Designing a minibinder against ribosomal protein bS16

How do you cover exposed hydrophobic side chains when they sit among arginines and lysines? A binder has to fit the nonpolar patch while leaving the nearby charges with either water or a suitable partner. That is the problem at this site on the small ribosomal subunit protein bS16 from Rhodovibrio, approached here with a helical minibinder of 71 residues. All structures and outcomes below come from computation, with nothing measured at the bench.

Target sequence: MALAIRLQRGGAKKRPHFRIVVADNRSPRDGRFIETLGYYNPMVAPDHPDRQKVKTERAKYWIDQGAKPSDRVHRILSQAQVVPAFEVPKNQTKKNKPKAKAQERMEEERKRQEEAAKQAAEPADEGESAS

Starting binder: GYMAALREFARFQRLAARYIAQGDVRKTMRLYRSLYRFKRDFDRLYDDRETVHDMEDLLEFMKLWIRENSQ

This is the structural model for those sequences.
């Protein structure tokens, strides 16, 4: 049995958030889970105390039992000092390479927007709503 | 500037909370597209990976919510 720690969409209908859950890796993302370890609300400011909460002792237990956190959960757990931070983003002095890839993504995104418009989806109006 | 961009992200967070609480899928989708572009531009202008990660988390949350509520 492969255990995972992952985010599951939960919370109240008008106040949803991510639930941090331990589950069998083979279970559907929004299906059965073994235990709730906390919550994470990305709609709350990063420095707000209600943004996230982790039951640190329970998280440590499941990590010791071999549960594998998703990348997003790993970052949350490292902020709660349950696991060390990912070395790859910090240890990678691979130089930023945003220029060439960014141009390629802009062209792909433009093409995607044209396809979305053909599907009669309402266009995104990026008006200047700076207020 | 950088501080104005942080305030704009905070505005995205508040609007997402409002539109989702209202069940307004169309406004949430529109906001999602706007935040996607804002994050891309922010990532090019500033070296603040933590804020970019926070934007990505909000985008993923909105995407899942839209998927769940578009049926």
């Amino acid at each position: 049995m492969a255990l995972a720690i992952r985010l599951q969409r939960g919370g109240a209908k008008k106040r949803p958030h991510f639930r941090i859950v331990v589950a069998d890796n083979r279970s559907p993302r929004d299906g059965r889970f073994i235990e709730t370890l906390g919550y994470y609300n990305p709609m709350v400011a990063p420095d707000h105390p209600d943004r996230q909460k982790v039951k640190t002792e329970r998280a440590k237990y499941w990590i010791d039992q071999g549960a594998k956190p998703s990348d997003r959960v790993h970052r949350i757990l490292s902020q709660a000092q349950v696991v060390p931070a990912f070395e790859v983003p910090k240890n990678q002095t691979k130089k930023n390479k945003p220029k060439a890839k960014a141009q390629e993504r802009m062209e792909e995104e433009r093409k995607r927007q044209e396809e979305a418009a053909k599907q009669a989806a309402e266009p995104a109006d990026e008006g200047e709503s700076a207020s | 500037g950088y501080m104005a961009a942080l305030r704009e992200f905070a505005r995205f967070q508040r609007l997402a909370a409002r539109y989702i609480a209202q069940g307004d899928v169309r406004k949430t989708m529109r906001l999602y597209r706007s935040l996607y572009r804002f994050k891309r531009d922010f990532d090019r202008l500033y070296d603040d990976r933590e804020t970019v990660h926070d934007m990505e988390d909000l985008l993923e949350f909105m995407k899942l919510w839209i998927r769940e509520n578009s049926q």

Each mutant is built on the best design so far, the baseline, and compared with it. Mutations are always in the binder.

1. Tyrosine in place of Asp57, on helix 3, is predicted to bind worse. The aspartate forms salt bridges with target Arg72 and Arg75 and a hydrogen bond to target Tyr40. Tyrosine lies against the target's Tyr40, Arg72 and Ile76 and hydrogen bonds to the Arg72 backbone. The binder shifts and its Glu60 finds target Phe18 and Arg29, but this apparently does not repay the loss of a carboxylate between two arginines.

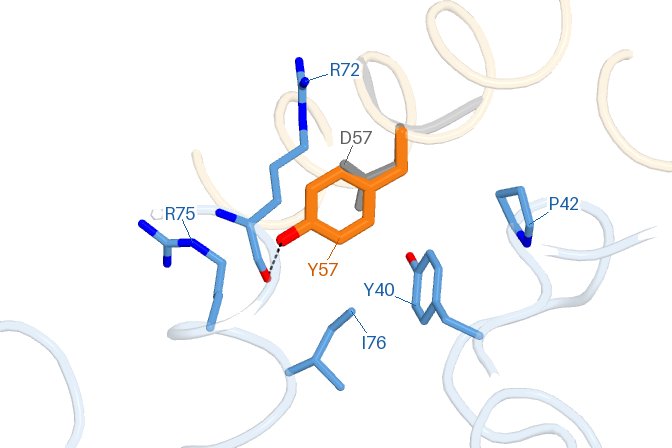
Tyrosine (orange) in place of Asp57 (gray, old binder overlaid on the new pose), with target Tyr40, Arg72, Arg75 and Ile76 in blue. Here and below, any dashes link polar atoms that lie close in one sampled model; some don't hold up in repeat predictions, and the text doesn't count them.

2. With asparagine in place of His53, predicted binding is about the same. Both side chains rest against target Arg75 from helix 3, so this contact does not seem to need the imidazole ring. His53 stays.

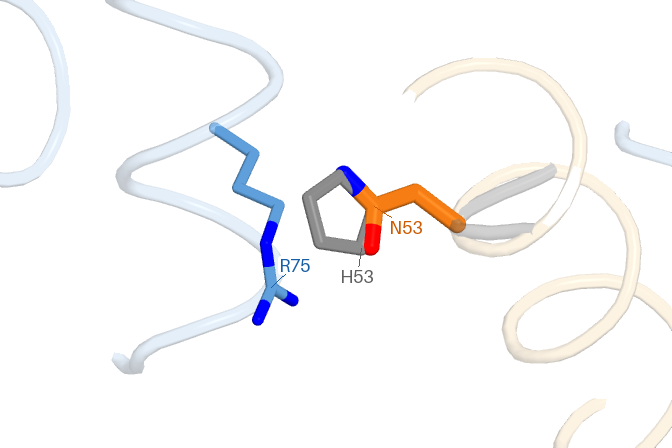
Asparagine in place of His53, beside target Arg75.

3. Glutamate in place of Asp43, together with asparagine in place of Asp54, is predicted to bind better. Position 43, on helix 2, has no lasting target contact in either form. On helix 3, position 54 trades salt bridges with target Arg51 and Arg75 for a hydrogen bond to Arg51. A neutral amide may cost less to strip of water, but neither mutation is tested alone, so the credit cannot be assigned. Both enter the baseline.

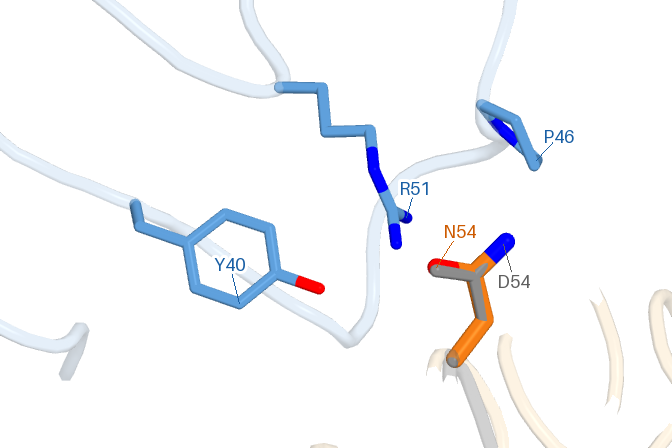
Asparagine in place of Asp54, with target Tyr40, Pro46 and Arg51.

4. Leucine in place of Asp48 and lysine in place of Glu56 leave predicted binding essentially unchanged. Loop residue Asp48 only grazes target Met106, as Glu56 on helix 3 does target Arg72, and neither replacement holds a contact. Such marginal interactions seem to count for little, and neither mutation is kept.

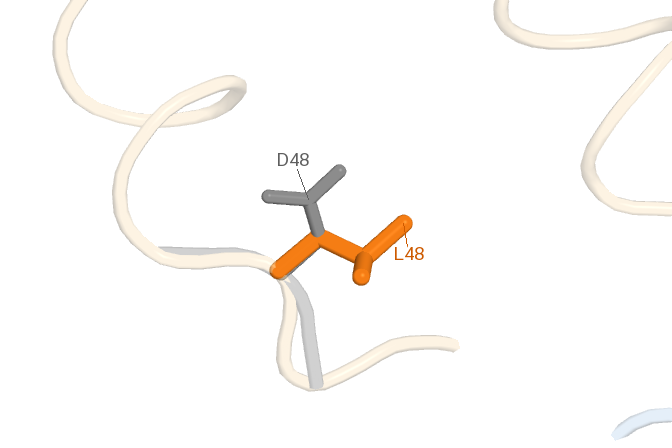
Leucine in place of Asp48, with no target residue near enough to draw.

5. The mutant with asparagine in place of Asp57 is predicted to bind far worse. The amide still hydrogen bonds to target Tyr40 and also to Arg72, but the salt bridges to Arg72 and Arg75 are gone. Because the two side chains are almost the same shape, this points to the negative charge as what matters.

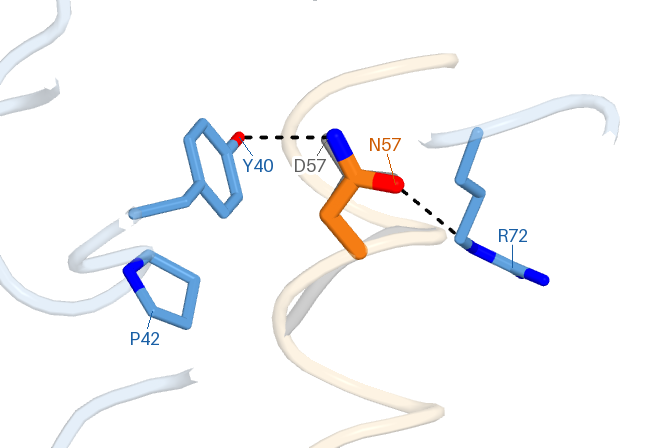
Asparagine in place of Asp57, with target Tyr40, Pro42 and Arg72.

6. Phenylalanine in place of Tyr46 makes no real difference to predicted binding. This loop residue has no consistent contact with the target, with or without its hydroxyl. The baseline keeps tyrosine.

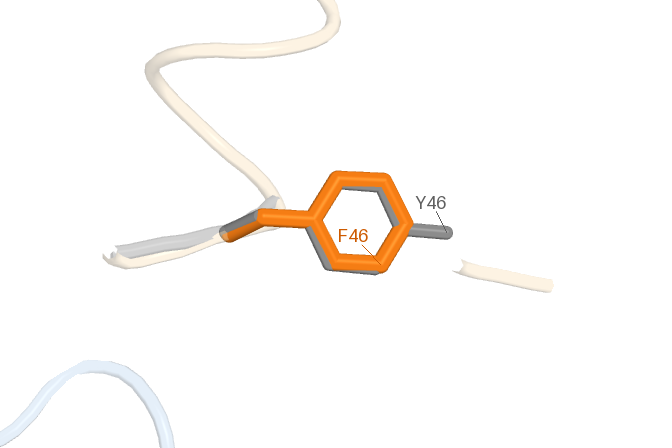
Phenylalanine in place of Tyr46, with no target residue in drawing range.

7. Threonine in place of Asn54 plus phenylalanine in place of Arg67 gives a mutant predicted to bind worse. Threonine keeps the hydrogen bond to target Arg51, and position 67, further along helix 3, engages the target in neither form. As the pose moves, target Pro42 loses contact with binder Phe61 and gains it with binder Asp57. A beta-branched residue may suit the helix poorly, but the contacts do not identify the cause.

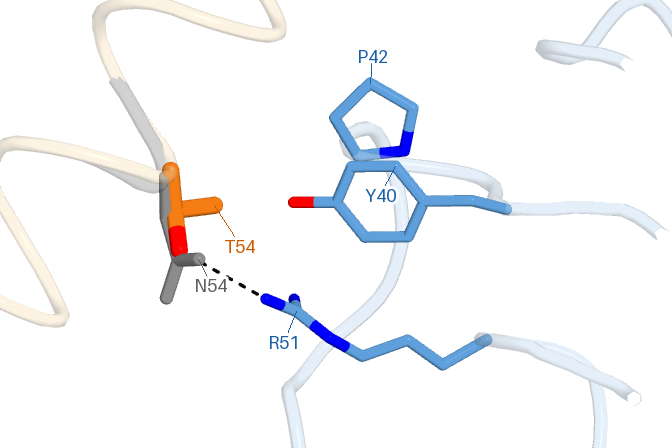
Threonine in place of Asn54, with target Tyr40, Pro42 and Arg51.

8. Aspartate in place of Arg67 is predicted to bind about as well as the baseline and is not adopted. Neither residue has a steady partner on the target. Even against a basic protein, negative charge at a noncontacting position need not help.

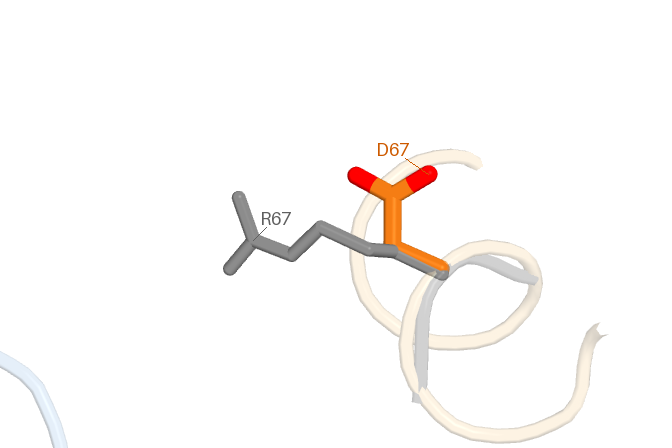
Aspartate in place of Arg67, with no target residue close enough to show.

9. With glutamine in place of Glu50, the design is predicted to bind better. This residue, early in helix 3, only brushes target Gln79 before and after, so the contacts do not explain the gain. Removing the charge may act through the accompanying shift in pose. Gln50 joins the baseline.

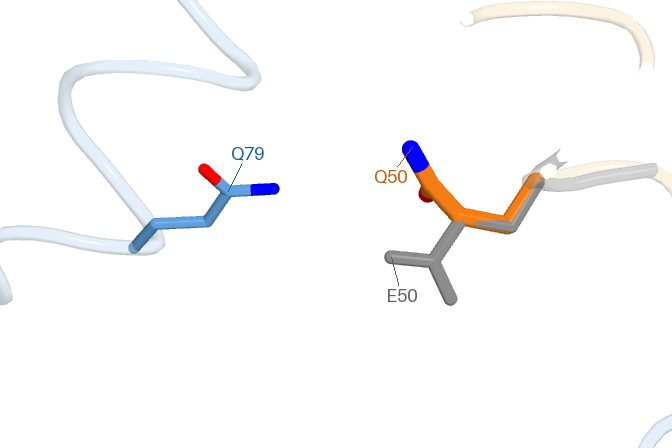
Glutamine in place of Glu50, near target Gln79.

10. Isoleucine in place of Gln13, combined with tryptophan in place of Leu64, is predicted to bind worse. From helix 1, Gln13 hydrogen bonds to the backbone of target Pro42 and Val44. Isoleucine touches Met43, Val44 and Pro46 in that loop but cannot make those bonds. On helix 3, Leu64 meets target Arg9, Phe18 and Arg29, whereas tryptophan retains only Arg9. Either loss could be responsible, and new contacts elsewhere, including a salt bridge from binder Glu60 to target Arg72, apparently fail to compensate.

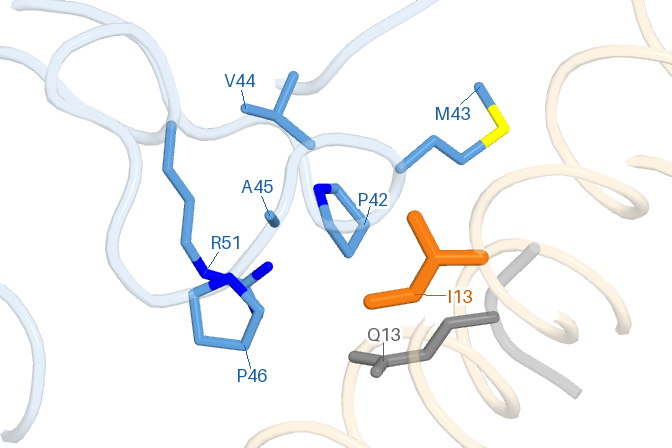
Isoleucine in place of Gln13, with target Pro42, Met43, Val44 and Pro46.

11. Arginine in place of both Ala16 and Glu60 is predicted to bind far worse. In the baseline, Ala16 on helix 1 sits against target Met43, and Glu60 on helix 3 against target Arg72. The mutant cannot be placed reliably, so its contacts are unknown. Crowding at the methionine and repulsion from the arginine are both plausible.

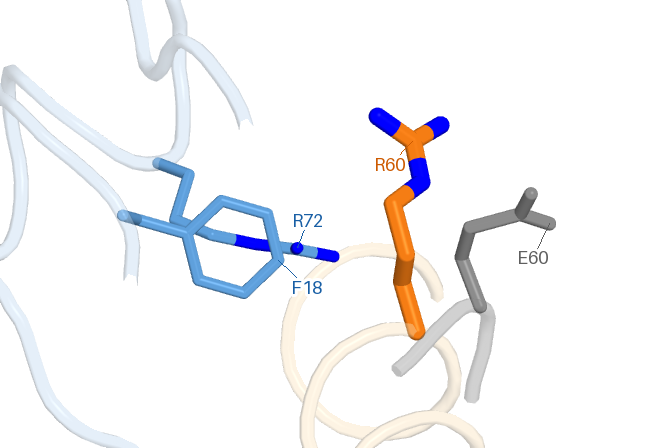
Arginine in place of Glu60, with target Phe18 and Arg72.

12. Put glutamate in place of His53 and the mutant is predicted to bind worse. It keeps the contact with target Arg75 and even adds a salt bridge, so contacts alone do not account for the result. Since neutral asparagine is tolerated here, the cost of desolvating a carboxylate may exceed what the ion pair returns.

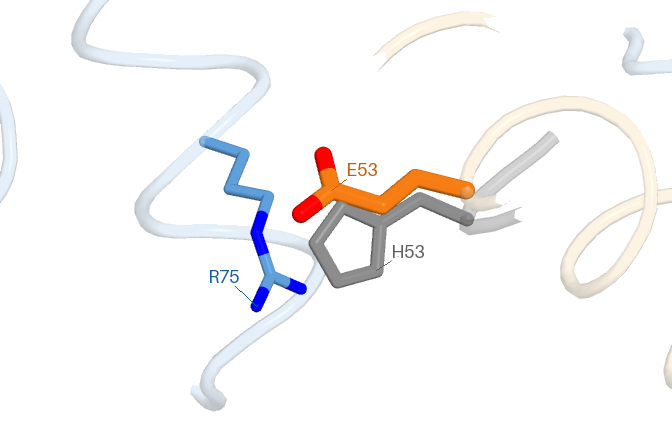
Glutamate in place of His53, beside target Arg75.

13. Phenylalanine in place of Tyr2, at the start of helix 1, leaves predicted binding level. A backbone hydrogen bond to target Glu104 gives way to a glancing contact with target Glu109, suggesting that this peripheral interaction is dispensable. Tyr2 remains.

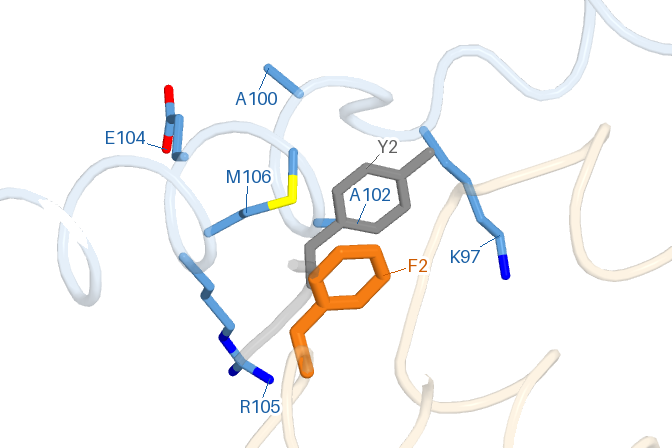
Phenylalanine in place of Tyr2, with target Glu104, Arg105 and Met106.

14. Histidine in place of Tyr46 is predicted to bind much like the baseline. The tyrosine now skims target Gln103, while histidine makes no persistent contact. As with phenylalanine, the choice of ring in this loop seems unimportant, and the mutation is dropped.

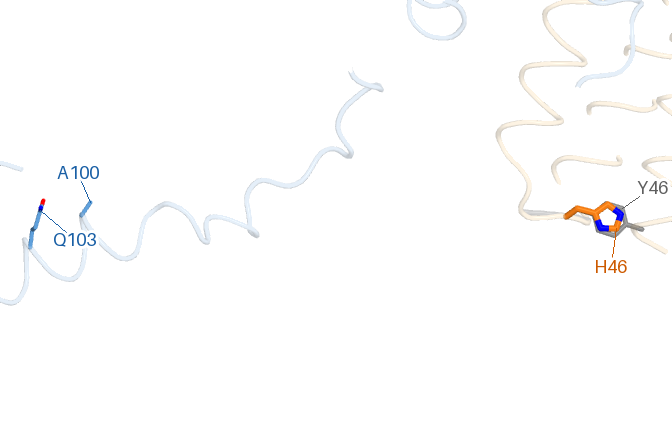
Histidine in place of Tyr46, with target Ala100 and Gln103.

15. For leucine in place of Asp57, predicted binding is far worse. Leucine still fits against target Tyr40 and Arg72 but loses the hydrogen bond to the first and the salt bridge to the second. Aromatic, amide and aliphatic replacements have all fared worse, most simply explained by the missing carboxylate.

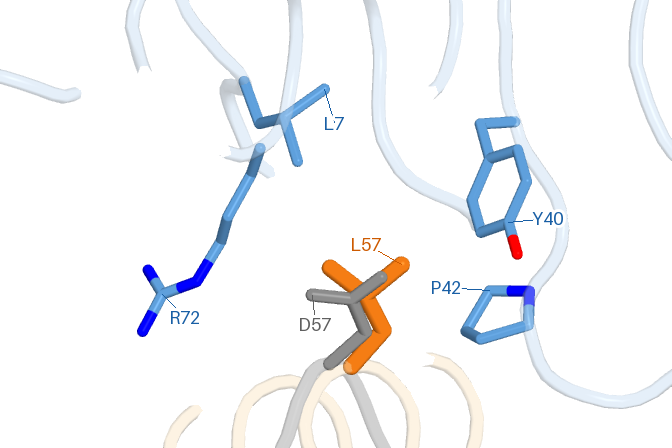
Leucine in place of Asp57, with target Leu7, Tyr40, Pro42 and Arg72.

16. Phenylalanine in place of Trp65, on helix 3, is predicted to bind far worse. The tryptophan has no stable target contact in this baseline, whereas phenylalanine reaches target Arg9 and binder Asp47 picks up target Lys99. These contacts leave the drop unexplained. The larger indole may support the binder's own structure or its orientation on the target.

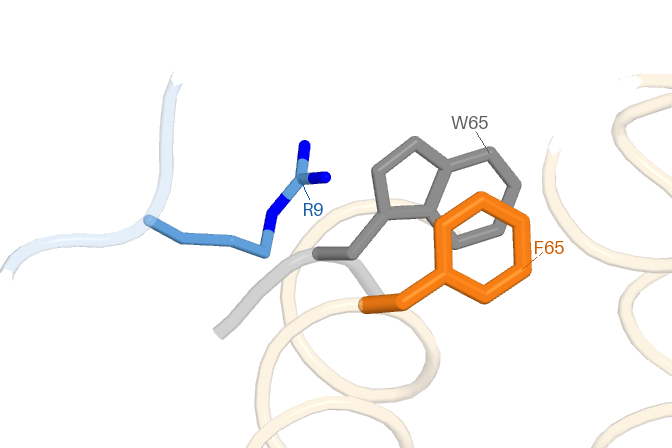
Phenylalanine in place of Trp65, next to target Arg9.

17. The mutant with leucine in place of Phe61 is predicted to bind better, and it becomes the baseline. At the centre of the interface, this helix 3 residue gives up target Arg9 but still covers Pro16, His17, Phe18, Pro42 and Met43. Binder Ile20, Asp57 and Glu60 gain contacts with target Lys14, Pro42 and Phe18, respectively. The smaller hydrophobic side chain probably lets its neighbours settle against the surface.

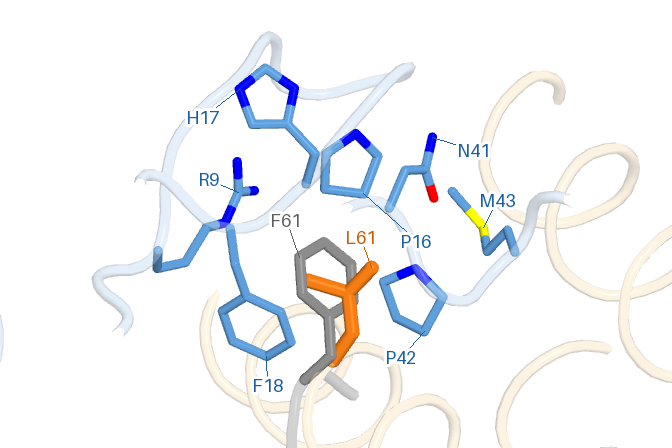
Leucine in place of Phe61, with target Arg9, Pro16, His17, Phe18, Pro42 and Met43.

18. Glutamate in place of Trp65 is predicted to bind far worse. In the new baseline, the tryptophan lies on target Pro16 and hydrogen bonds to the backbone of target Lys13. No trustworthy arrangement emerges for the mutant. Taken with the phenylalanine result, this suggests a need for the indole's bulk, its hydrogen bond donor, or both.

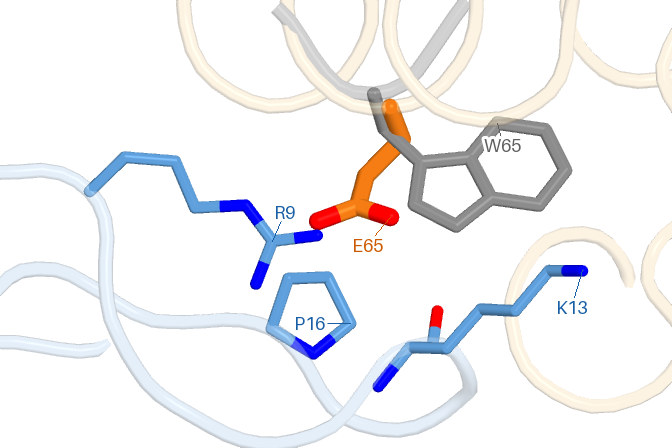
Glutamate in place of Trp65, overlaid on the earlier pose, with target Arg9, Lys13 and Pro16.

19. With arginine in place of Gln50 and tyrosine in place of Leu58, both on helix 3, the design is predicted to bind far worse. Arg50 loses the faint contacts with target Arg75 and Gln79. Tyr58 meets target Pro42 and Met43 as leucine does, but binder Gln13 loses its hydrogen bonds to that loop's backbone and its contact with Met43. The larger ring may pry Gln13 away, although added positive charge near Arg75 could also contribute.

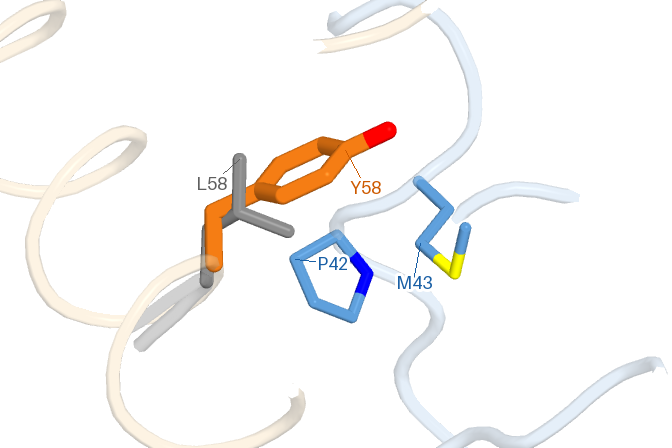
Tyrosine in place of Leu58, with target Pro42 and Met43.

The best design is mutant 17, carrying Glu43, Gln50, Asn54 and Leu61. It is predicted to bind far better than the starting binder, and its interface is modelled with confidence.

Final binder: GYMAALREFARFQRLAARYIAQGDVRKTMRLYRSLYRFKRDFERLYDDRQTVHNMEDLLELMKLWIRENSQ

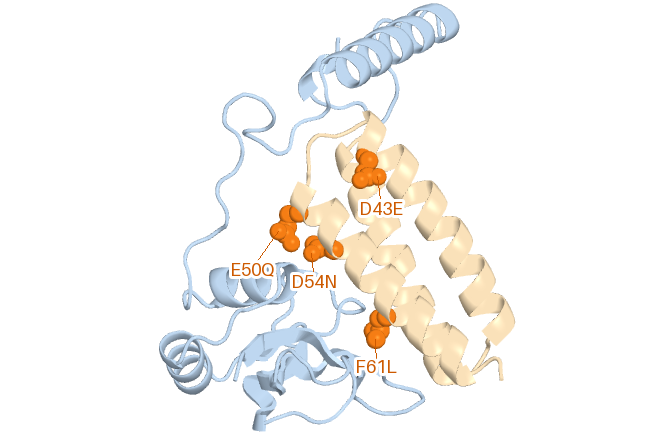
The final complex, with the target pale blue, the binder pale orange and the side chains that differ from the start as orange spheres.

So what does this target want? The predictions favor a nonpolar centre of modest size, with binder Leu61 and Leu58 over target Pro42 and Met43, and Leu61 extending to Pro16 and Phe18. Binder Ala16, Ala17, Ile20 and Leu64 complete that surface. Leucine is preferred to phenylalanine at 61, and larger residues at 16, 58 and 64 look risky, though each is tested only alongside another mutation.

Around that centre, the predictions favor aspartate at 57, facing target Tyr40 and Arg72, and tryptophan at 65, by target Lys13 and Pro16. Binder Gln13, bonded to the target's loop backbone, also looks worth keeping, on less direct evidence. Binder Glu68 pairs with target Arg9 but is never varied.

The target's positive charge is no reason to add acids everywhere: neutral polar residues are favored over glutamate at binder positions 50 and 53, and possibly over aspartate at 54. Positions 2, 46 and 67 tolerate the single mutations tried. Be wary of arginine at 50 or 60, and above all avoid giving up the carboxylate at 57 or the indole at 65.